# Side-chain swaps in an antibody Fv against a four helix bundle protein

A phenylalanine on one helix is the most distinctive residue of this site on the four helix bundle protein from Flavobacteriales bacterium. The binder was an antibody Fv, with VH and VL each numbered sequentially rather than by an antibody scheme. All structures and binding outcomes here were computed, with no measured affinities behind them.

Target sequence: MPLHFDNVRKAVHAMLNDVVEQGFKHSLEFPNDSESAHKIIENANTSLTDIINFARKDNLMHNADVKQEAFRHTIKQAEKTSLKLLSEIQQMRRHQIMTKHKLKKSDLVTK

Starting design: VH: EVQLVESGGGVVQPGGSLRLSCAASGFTFDFAIDSWIRQAPGKGLEWVSGILFSGRSTYYRDSVKGRFTISRDNSRKTLYLQMNSLRAEDTAVYYCARSLLFDSKNLERIYWGQGTTVTVSS VL: DIVMTQTPLSLPVTPGEPASISCRSNQDVNPKNPFSTLEWYLQKPGQSPRLLIYKISNRASGVPDRFSGSGAGTDFTLRISRVEAEDVGVYYCMQLNLISYTFGQGTKVDIK

Computed backbone of the complex, before any changes:
Amino acid sequence: MPLHFDNVRKAVHAMLNDVVEQGFKHSLEFPNDSESAHKIIENANTSLTDIINFARKDNLMHNADVKQEAFRHTIKQAEKTSLKLLSEIQQMRRHQIMTKHKLKKSDLVTK
Amino acid sequence: EVQLVESGGGVVQPGGSLRLSCAASGFTFDFAIDSWIRQAPGKGLEWVSGILFSGRSTYYRDSVKGRFTISRDNSRKTLYLQMNSLRAEDTAVYYCARSLLFDSKNLERIYWGQGTTVTVSS
Amino acid sequence: DIVMTQTPLSLPVTPGEPASISCRSNQDVNPKNPFSTLEWYLQKPGQSPRLLIYKISNRASGVPDRFSGSGAGTDFTLRISRVEAEDVGVYYCMQLNLISYTFGQGTKVDIK
């Protein structure tokens, strides 16, 4: 399964796009928490752009086997980063749902 | 250097369909929000639809929802707008626009095409 | 739904004099959200819109310093300190909210 730099770049961009989409969906569903979602999106962009830049430098390697292993490591690192950020968005969503539930109970009691 | 070029406009009867294309070139970037924005003759600018980089998240103004479909093909670097059940009020110049995410420079800079004209007329 | 209201809709000007365009929204621009902002555009006849002001008050690259933007909340203003003949066209304010754009009706600036 030979990897070229363009395959690595596309895979990392797809992972970053997943984080961006979930962050935008969170911002639409919970507008008052949009700043937190945008911070995660910014962290994703920075982290995964840095990963692509490392892969671009790795692409200059002359040894094909070393380059292939570097590309596989880069994809795995990007997967770990994107999954962590997606989990953070889900945790934020769970907290927002809990906060809404508490506010609904309070509204019913404090007329 | 960077360029957006729309095509696919034309004259069509009410109830007809058109597919607009927007070819992107010269971009060396990470993320984009792509949009269709229209301008009826003698009228102002009106956002129609938007799409995130992956093509999975799409958004529409209410008046076109169910009739228009935005899509993108990242391998061809092309944005599309499928317009069905066209009405006279859809007559406009249609612009594609691209906003690059996560750089204050890029967020401030929206790139526009030259537009393609859609005329819905009996 | 966001509604942007520009005043005036038509603004005849004399070159060398100041001009001012107002834009009012029914939804606050949230300064803590980078995807909730207010911009100003100029569209000259036969051209695509061109960014003048971003994030309420910042001039885009290549925009002369006679253009300035101000405002907060729901009320925003574009000022041209000394109008020049090349400034004729239609000016739009635009509010970005995440992915959608809402434009004002436009203000046609023209020489008297």

Binder residues carry a VH or VL label, and unlabelled residues belong to the target. At the start, Phe24 lay against VH Ile33, VH Leu52 and VL Phe35. On one side, VH Phe31 covered Leu16 and Asn17, and VH Ser54 hydrogen-bonded to Glu21. On the other, VH Tyr59 and VL Leu98 met Leu28. Each step modified the running best.

## Step 1: VH F102W

With VH F102W, predicted binding stayed about level, and the running best was unchanged. In CDR-H3, VH Phe102 had rested on Val20, Ile41 and Asn45. The larger tryptophan retained only Asn45, while VH Ser57 gained a hydrogen bond to Glu21. The extra ring area apparently found no useful surface.

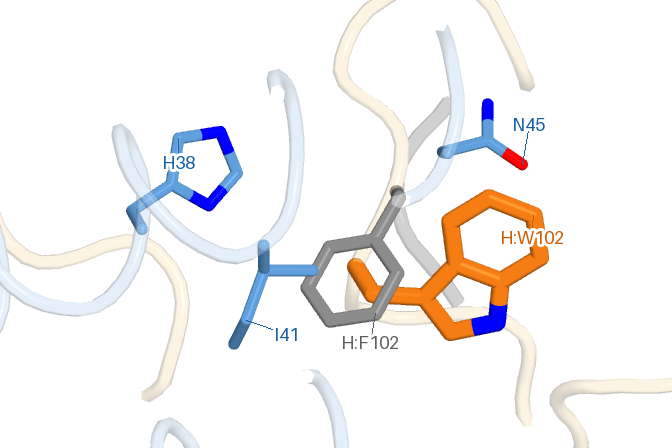
VH F102W near His38, Ile41 and Asn45, with the old binder superposed on the new pose (old side chain gray, new orange, target blue). Each close-up shows one of several predicted models, with close polar atoms joined by dashes; the text follows the consensus of the predictions, so the two can differ.

## Step 2: VH Y59W

VH Y59W had an essentially neutral influence on modelled binding and was not kept. Either ring at this CDR-H2 position lay against Leu28, suggesting that tyrosine already covered the leucine adequately. The VH Ser57 bond to Glu21 appeared again, while VL Asn33 lost its hydrogen bond to His38.

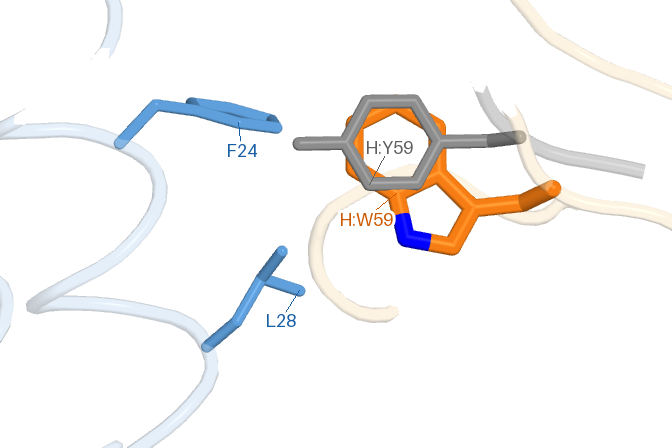
VH Y59W beside Phe24 and Leu28.

## Step 3: VL S36F

Per the model, VL S36F probably raised affinity, and it became the running best. Neither serine nor phenylalanine at this CDR-L1 position made steady contact with the target. Elsewhere, VH Phe53 reached Phe24 and VH Ser57 hydrogen-bonded to Glu21 and Lys25, although the VL Asn33 bond to His38 disappeared. The effect was presumably indirect, perhaps through loop shape or the seating of the Fv.

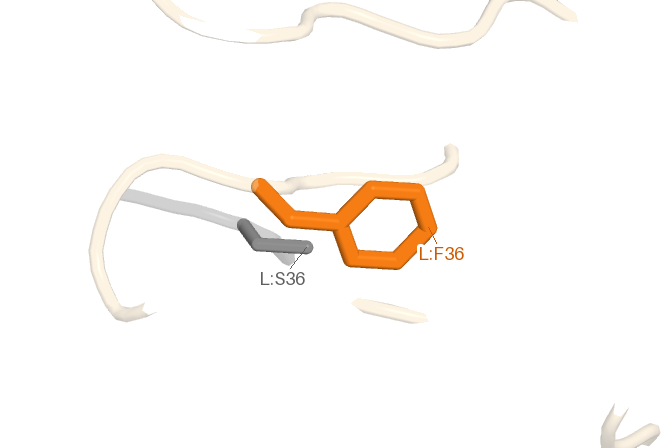
VL S36F, with no target residue near enough to be drawn.

## Step 4: VH F31Y/VL K32E

VH F31Y/VL K32E was rated a probably much weaker binder and was discarded. VH Phe31 in CDR-H1 had covered Leu16 and Asn17, and VL Lys32 in CDR-L1 had grazed Glu35. The variant had no reliable pose. A glutamate near Glu35 could be repelled, but this step alone could not separate the swaps.

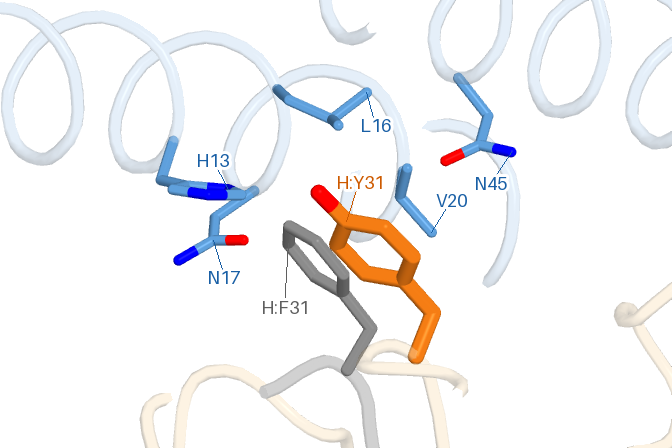
VH F31Y with His13, Leu16, Asn17, Val20 and Asn45.

## Step 5: VH F31Y

VH F31Y alone amounted to a predicted loss for binding and was dropped. The ring kept Leu16 but exchanged Asn17 for Val20. VH Phe102 also lost Asn45, and VL Pro34 lost Glu35. The added hydroxyl may have been awkward to accommodate on this partly nonpolar patch. The milder loss than in step 4 implied that VL K32E had added to the cost there.

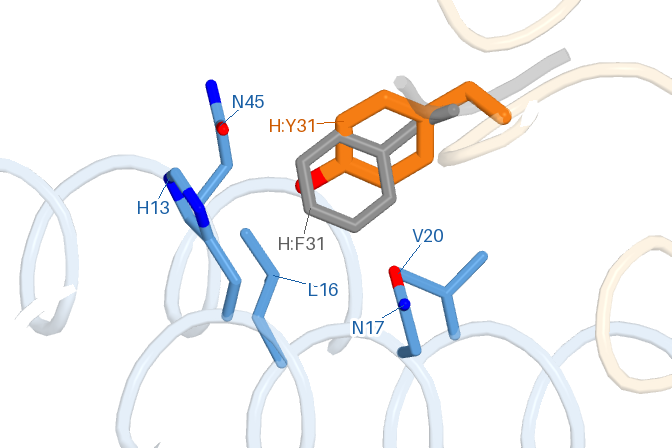
VH F31Y amid His13, Leu16, Asn17, Val20 and Asn45.

## Step 6: VL F35I

With VL F35I, predicted binding fell sharply, so the running best stood. From CDR-L1, VL Phe35 had spanned Phe24, Ser27, Ser34, His38 and Ile41. The isoleucine variant could not be placed with confidence. Hydrophobicity alone seemed insufficient, probably because a short, branched side chain cannot bridge helices as a flat ring does.

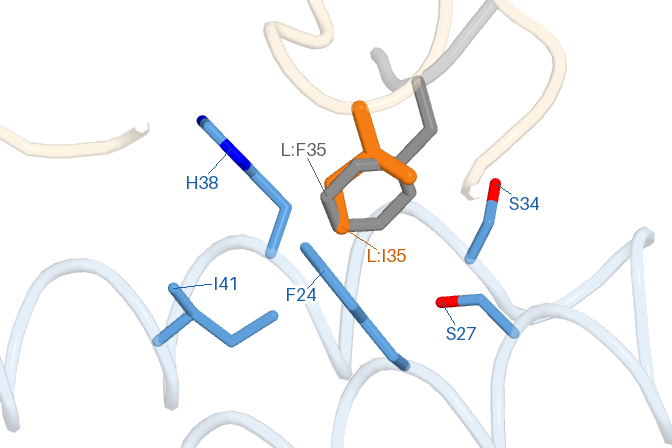
VL F35I among Phe24, Ser27, Ser34, His38 and Ile41.

## Step 7: VH F31K/L52G/F53Y

VH F31K/L52G/F53Y strongly disfavored modelled binding and was rejected. VH Phe31 had covered Leu16 and Asn17. In CDR-H2, VH Leu52 had leaned on Glu21, and VH Phe53 on Asn17, Val20 and Phe24. No dependable pose remained. Adding a charge, removing a side chain and adding a hydroxyl plausibly disrupted packing along this helix, but their shares were unresolved.

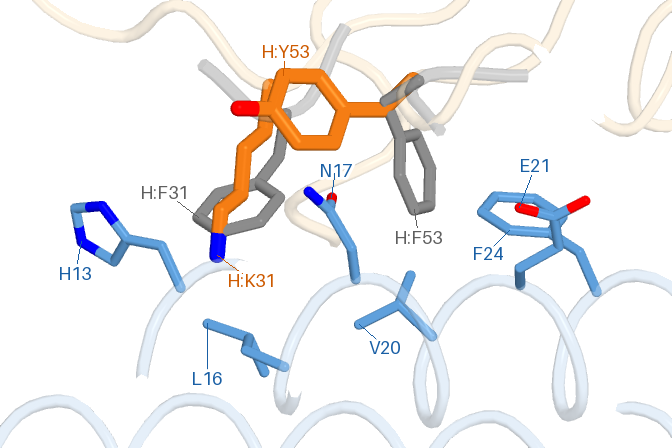
VH F53Y and F31K, superposed on the earlier pose, with His13, Leu16, Asn17, Val20, Glu21 and Phe24.

## Step 8: VH F31Y/VL L98K

According to the model, VH F31Y/VL L98K probably lowered affinity, and it was set aside. VH Phe31 had lain on Leu16 and Asn17, and VL Leu98 in CDR-L3 on Phe24, Ser27 and Leu28. The new pose was uncertain. Lysine would seem a poor match for that largely nonpolar surface, but VH F31Y had caused a loss by itself, so the lysine's cost was not established.

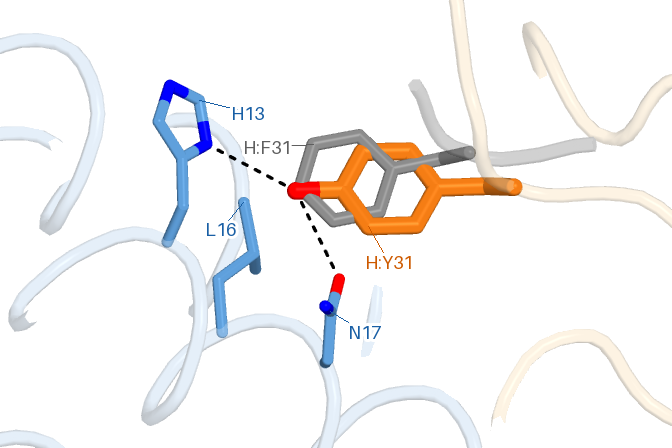
VH F31Y near His13, Leu16 and Asn17.

## Step 9: VH F102W/VL N30Y/K32S

VH F102W/VL N30Y/K32S came out as a probably far poorer binder and was not adopted. VH Phe102 had contacted Val20, Ile41 and Asn45, VL Lys32 had brushed Glu35, and VL Asn30 had no stable partner. The variant lacked a trustworthy pose. Because VH F102W had been neutral in step 1, the CDR-L1 swaps were the likelier cause, although the contacts did not explain so large a drop.

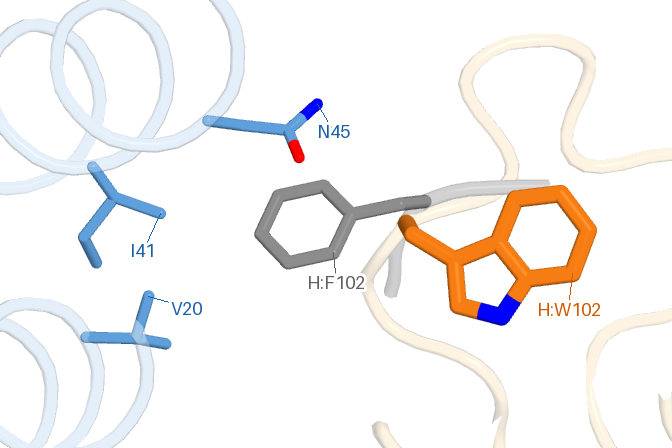
VH F102W, superposed on the earlier pose, with Val20, Ile41 and Asn45.

## Step 10: VH D30V/VL F35W

VH D30V/VL F35W represented a predicted gain for binding and became the running best. VH Asp30 in CDR-H1 had only skimmed His13, whereas the valine hydrogen-bonded to it through the backbone. VL Trp35 kept Phe24, His38 and Ile41 and hydrogen-bonded to Ser27, but gave up Ser34. VL Pro34 lost Glu35. Either new bond might have helped, and neither swap was tested alone on this design.

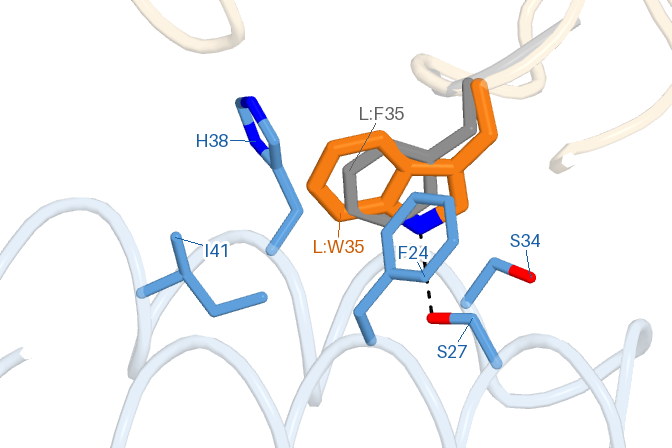
VL F35W among Phe24, Ser27, Ser34, His38 and Ile41.

## Step 11: VH F53W/VL L96T/I99V

With VH F53W/VL L96T/I99V, predicted binding rose, and all three swaps were carried forward. VH Trp53 preserved the phenylalanine's packing on Val20, Glu21 and Phe24. It hydrogen-bonded to Asn17 and Glu21, where the phenylalanine had offered a backbone bond to Glu21. An indole, with its broad face and NH donor, may suit this mixed surface.

In CDR-L3, VL position 96 remained without steady contact. VL Val99 settled on Phe24 and Leu28, whereas the isoleucine had scarcely reached Leu28. VL Asn97 also met Leu28, while VL Leu98 lost Phe24, Ser27 and Leu28. Elsewhere, VH Ser57 packed against Lys25 and VL Asn33 against Ser34. No single swap could be credited.

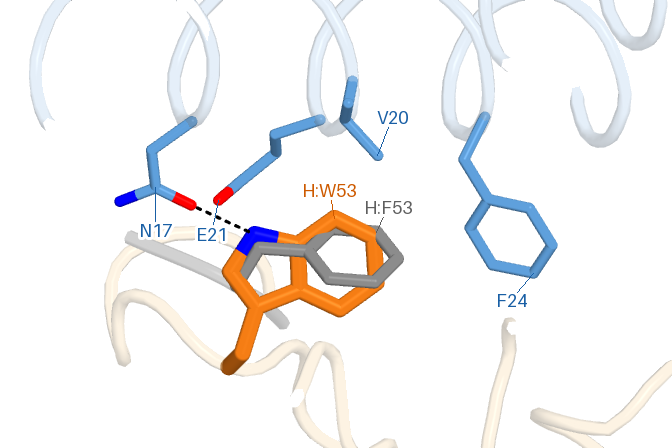
VH F53W against Asn17, Val20, Glu21 and Phe24.

## Step 12: VH F31Y/F102T

VH F31Y/F102T heavily disfavored computed binding and was discarded. The ring at VH position 31 moved from Asn17 and Val20 to Leu16 and Asn17. VH Thr102 lost the phenylalanine's hold on Ile41 and Asn45, probably for lack of reach. VH Leu52 and VH Ser57 no longer packed on Lys25, and VH Trp53 lost its bond to Glu21. A new salt bridge from VH Arg56 to Glu21 and renewed contact between VL Leu98 and Phe24 did not compensate.

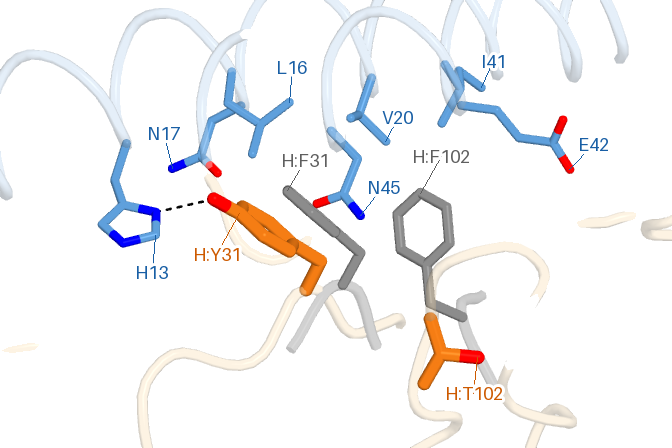
VH F31Y/F102T with His13, Leu16, Asn17, Val20, Ile41, Glu42 and Asn45.

## Step 13: VH F31H/L101A

The model indicated that VH F31H/L101A probably reduced affinity, leaving the running best in place. VH His31 kept Val20 and replaced packing on Asn17 with a hydrogen bond. In CDR-H3, VH Ala101 lost the leucine's contact with Phe24, and VH Phe102 picked up Phe24 while releasing Asn45. Both swaps reduced nonpolar surface, which may have outweighed the new bond.

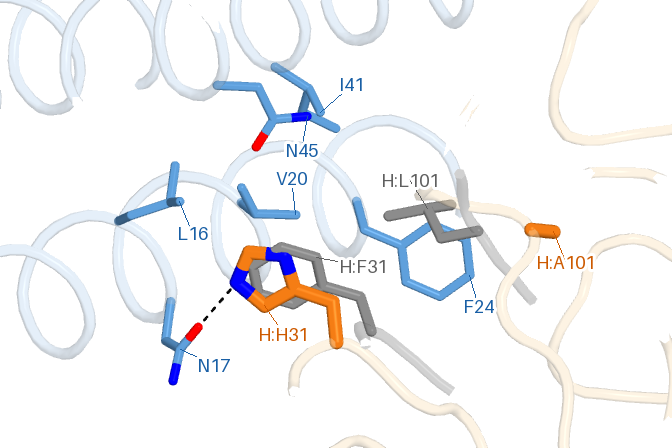
VH F31H/L101A with Leu16, Asn17, Val20, Phe24, Ile41 and Asn45.

## Step 14: VL W35F

VL W35F was assessed as probably a better binder and became the running best. Both rings lay against Phe24, Ser27, His38 and Ile41, and tryptophan's earlier bond to Ser27 was already absent. VL Leu98 regained Phe24, while VH Trp53 lost its bond to Glu21. Phenylalanine may have fitted with less crowding. This hinted that VH D30V had driven the gain in step 10, although the surrounding residues had since changed.

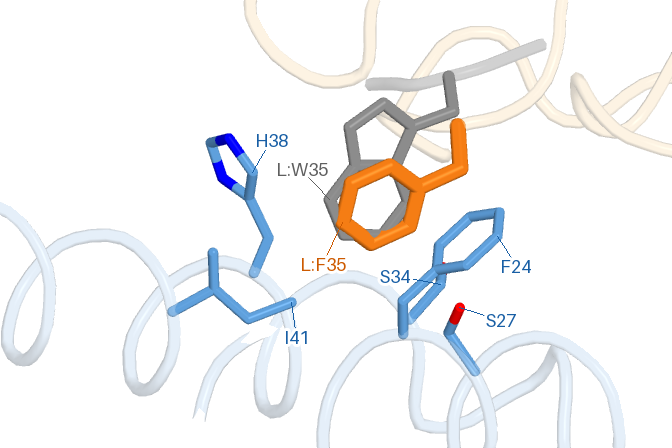
VL W35F among Phe24, Ser27, Ser34, His38 and Ile41.

## Step 15: VH F102W

VH F102W made little predicted difference to binding and was not retained. Both rings rested on Ile41 and Asn45. As in step 1, the larger one offered no apparent advantage.

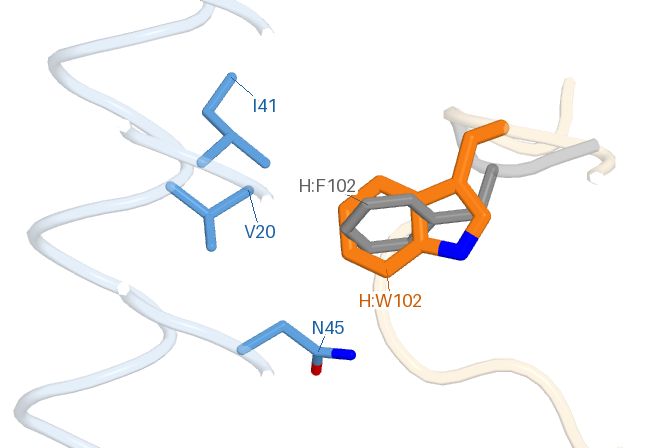
VH F102W near Val20, Ile41 and Asn45.

## Overall best design

The design from step 14 was the best overall, with a confidently modelled interface and far better predicted binding than the start. It carried VH D30V/F53W and VL S36F/L96T/I99V.

Final design: VH: EVQLVESGGGVVQPGGSLRLSCAASGFTFVFAIDSWIRQAPGKGLEWVSGILWSGRSTYYRDSVKGRFTISRDNSRKTLYLQMNSLRAEDTAVYYCARSLLFDSKNLERIYWGQGTTVTVSS VL: DIVMTQTPLSLPVTPGEPASISCRSNQDVNPKNPFFTLEWYLQKPGQSPRLLIYKISNRASGVPDRFSGSGAGTDFTLRISRVEAEDVGVYYCMQTNLVSYTFGQGTKVDIK

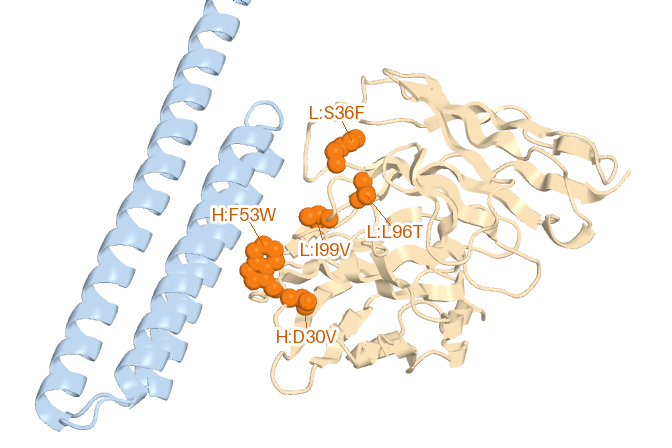
The whole final complex, with the target pale blue, the binder pale orange and side chains that differ from the start as orange spheres.

## What the target wants from a binder

The predictions favored a nonpolar enclosure around Phe24, supplied by VH Ile33, Leu52, Trp53 and Leu101 and by VL Phe35, Leu98 and Val99. Around it, they favored aromatic rings. Phenylalanine did best at VL position 35, reaching His38 and Ile41, and at VH position 31, over Leu16, Asn17 and Val20. Phenylalanine or tryptophan served at VH position 102 against Ile41 and Asn45, and tyrosine or tryptophan at VH position 59 against Leu28.

In the favored design, small polar side chains served the charged edge: VH Ser54 bonded to Glu21, and VH Ser57 to Glu21 and Lys25. VL Phe36 was also favored despite lacking steady target contact.

The predictions argued most directly against isoleucine at VL position 35 and tyrosine at VH position 31. On the weaker evidence of combined swaps, they also discouraged shrinking VH Leu52, Leu101 or Phe102, putting lysine or histidine at VH position 31, and replacing VL Lys32.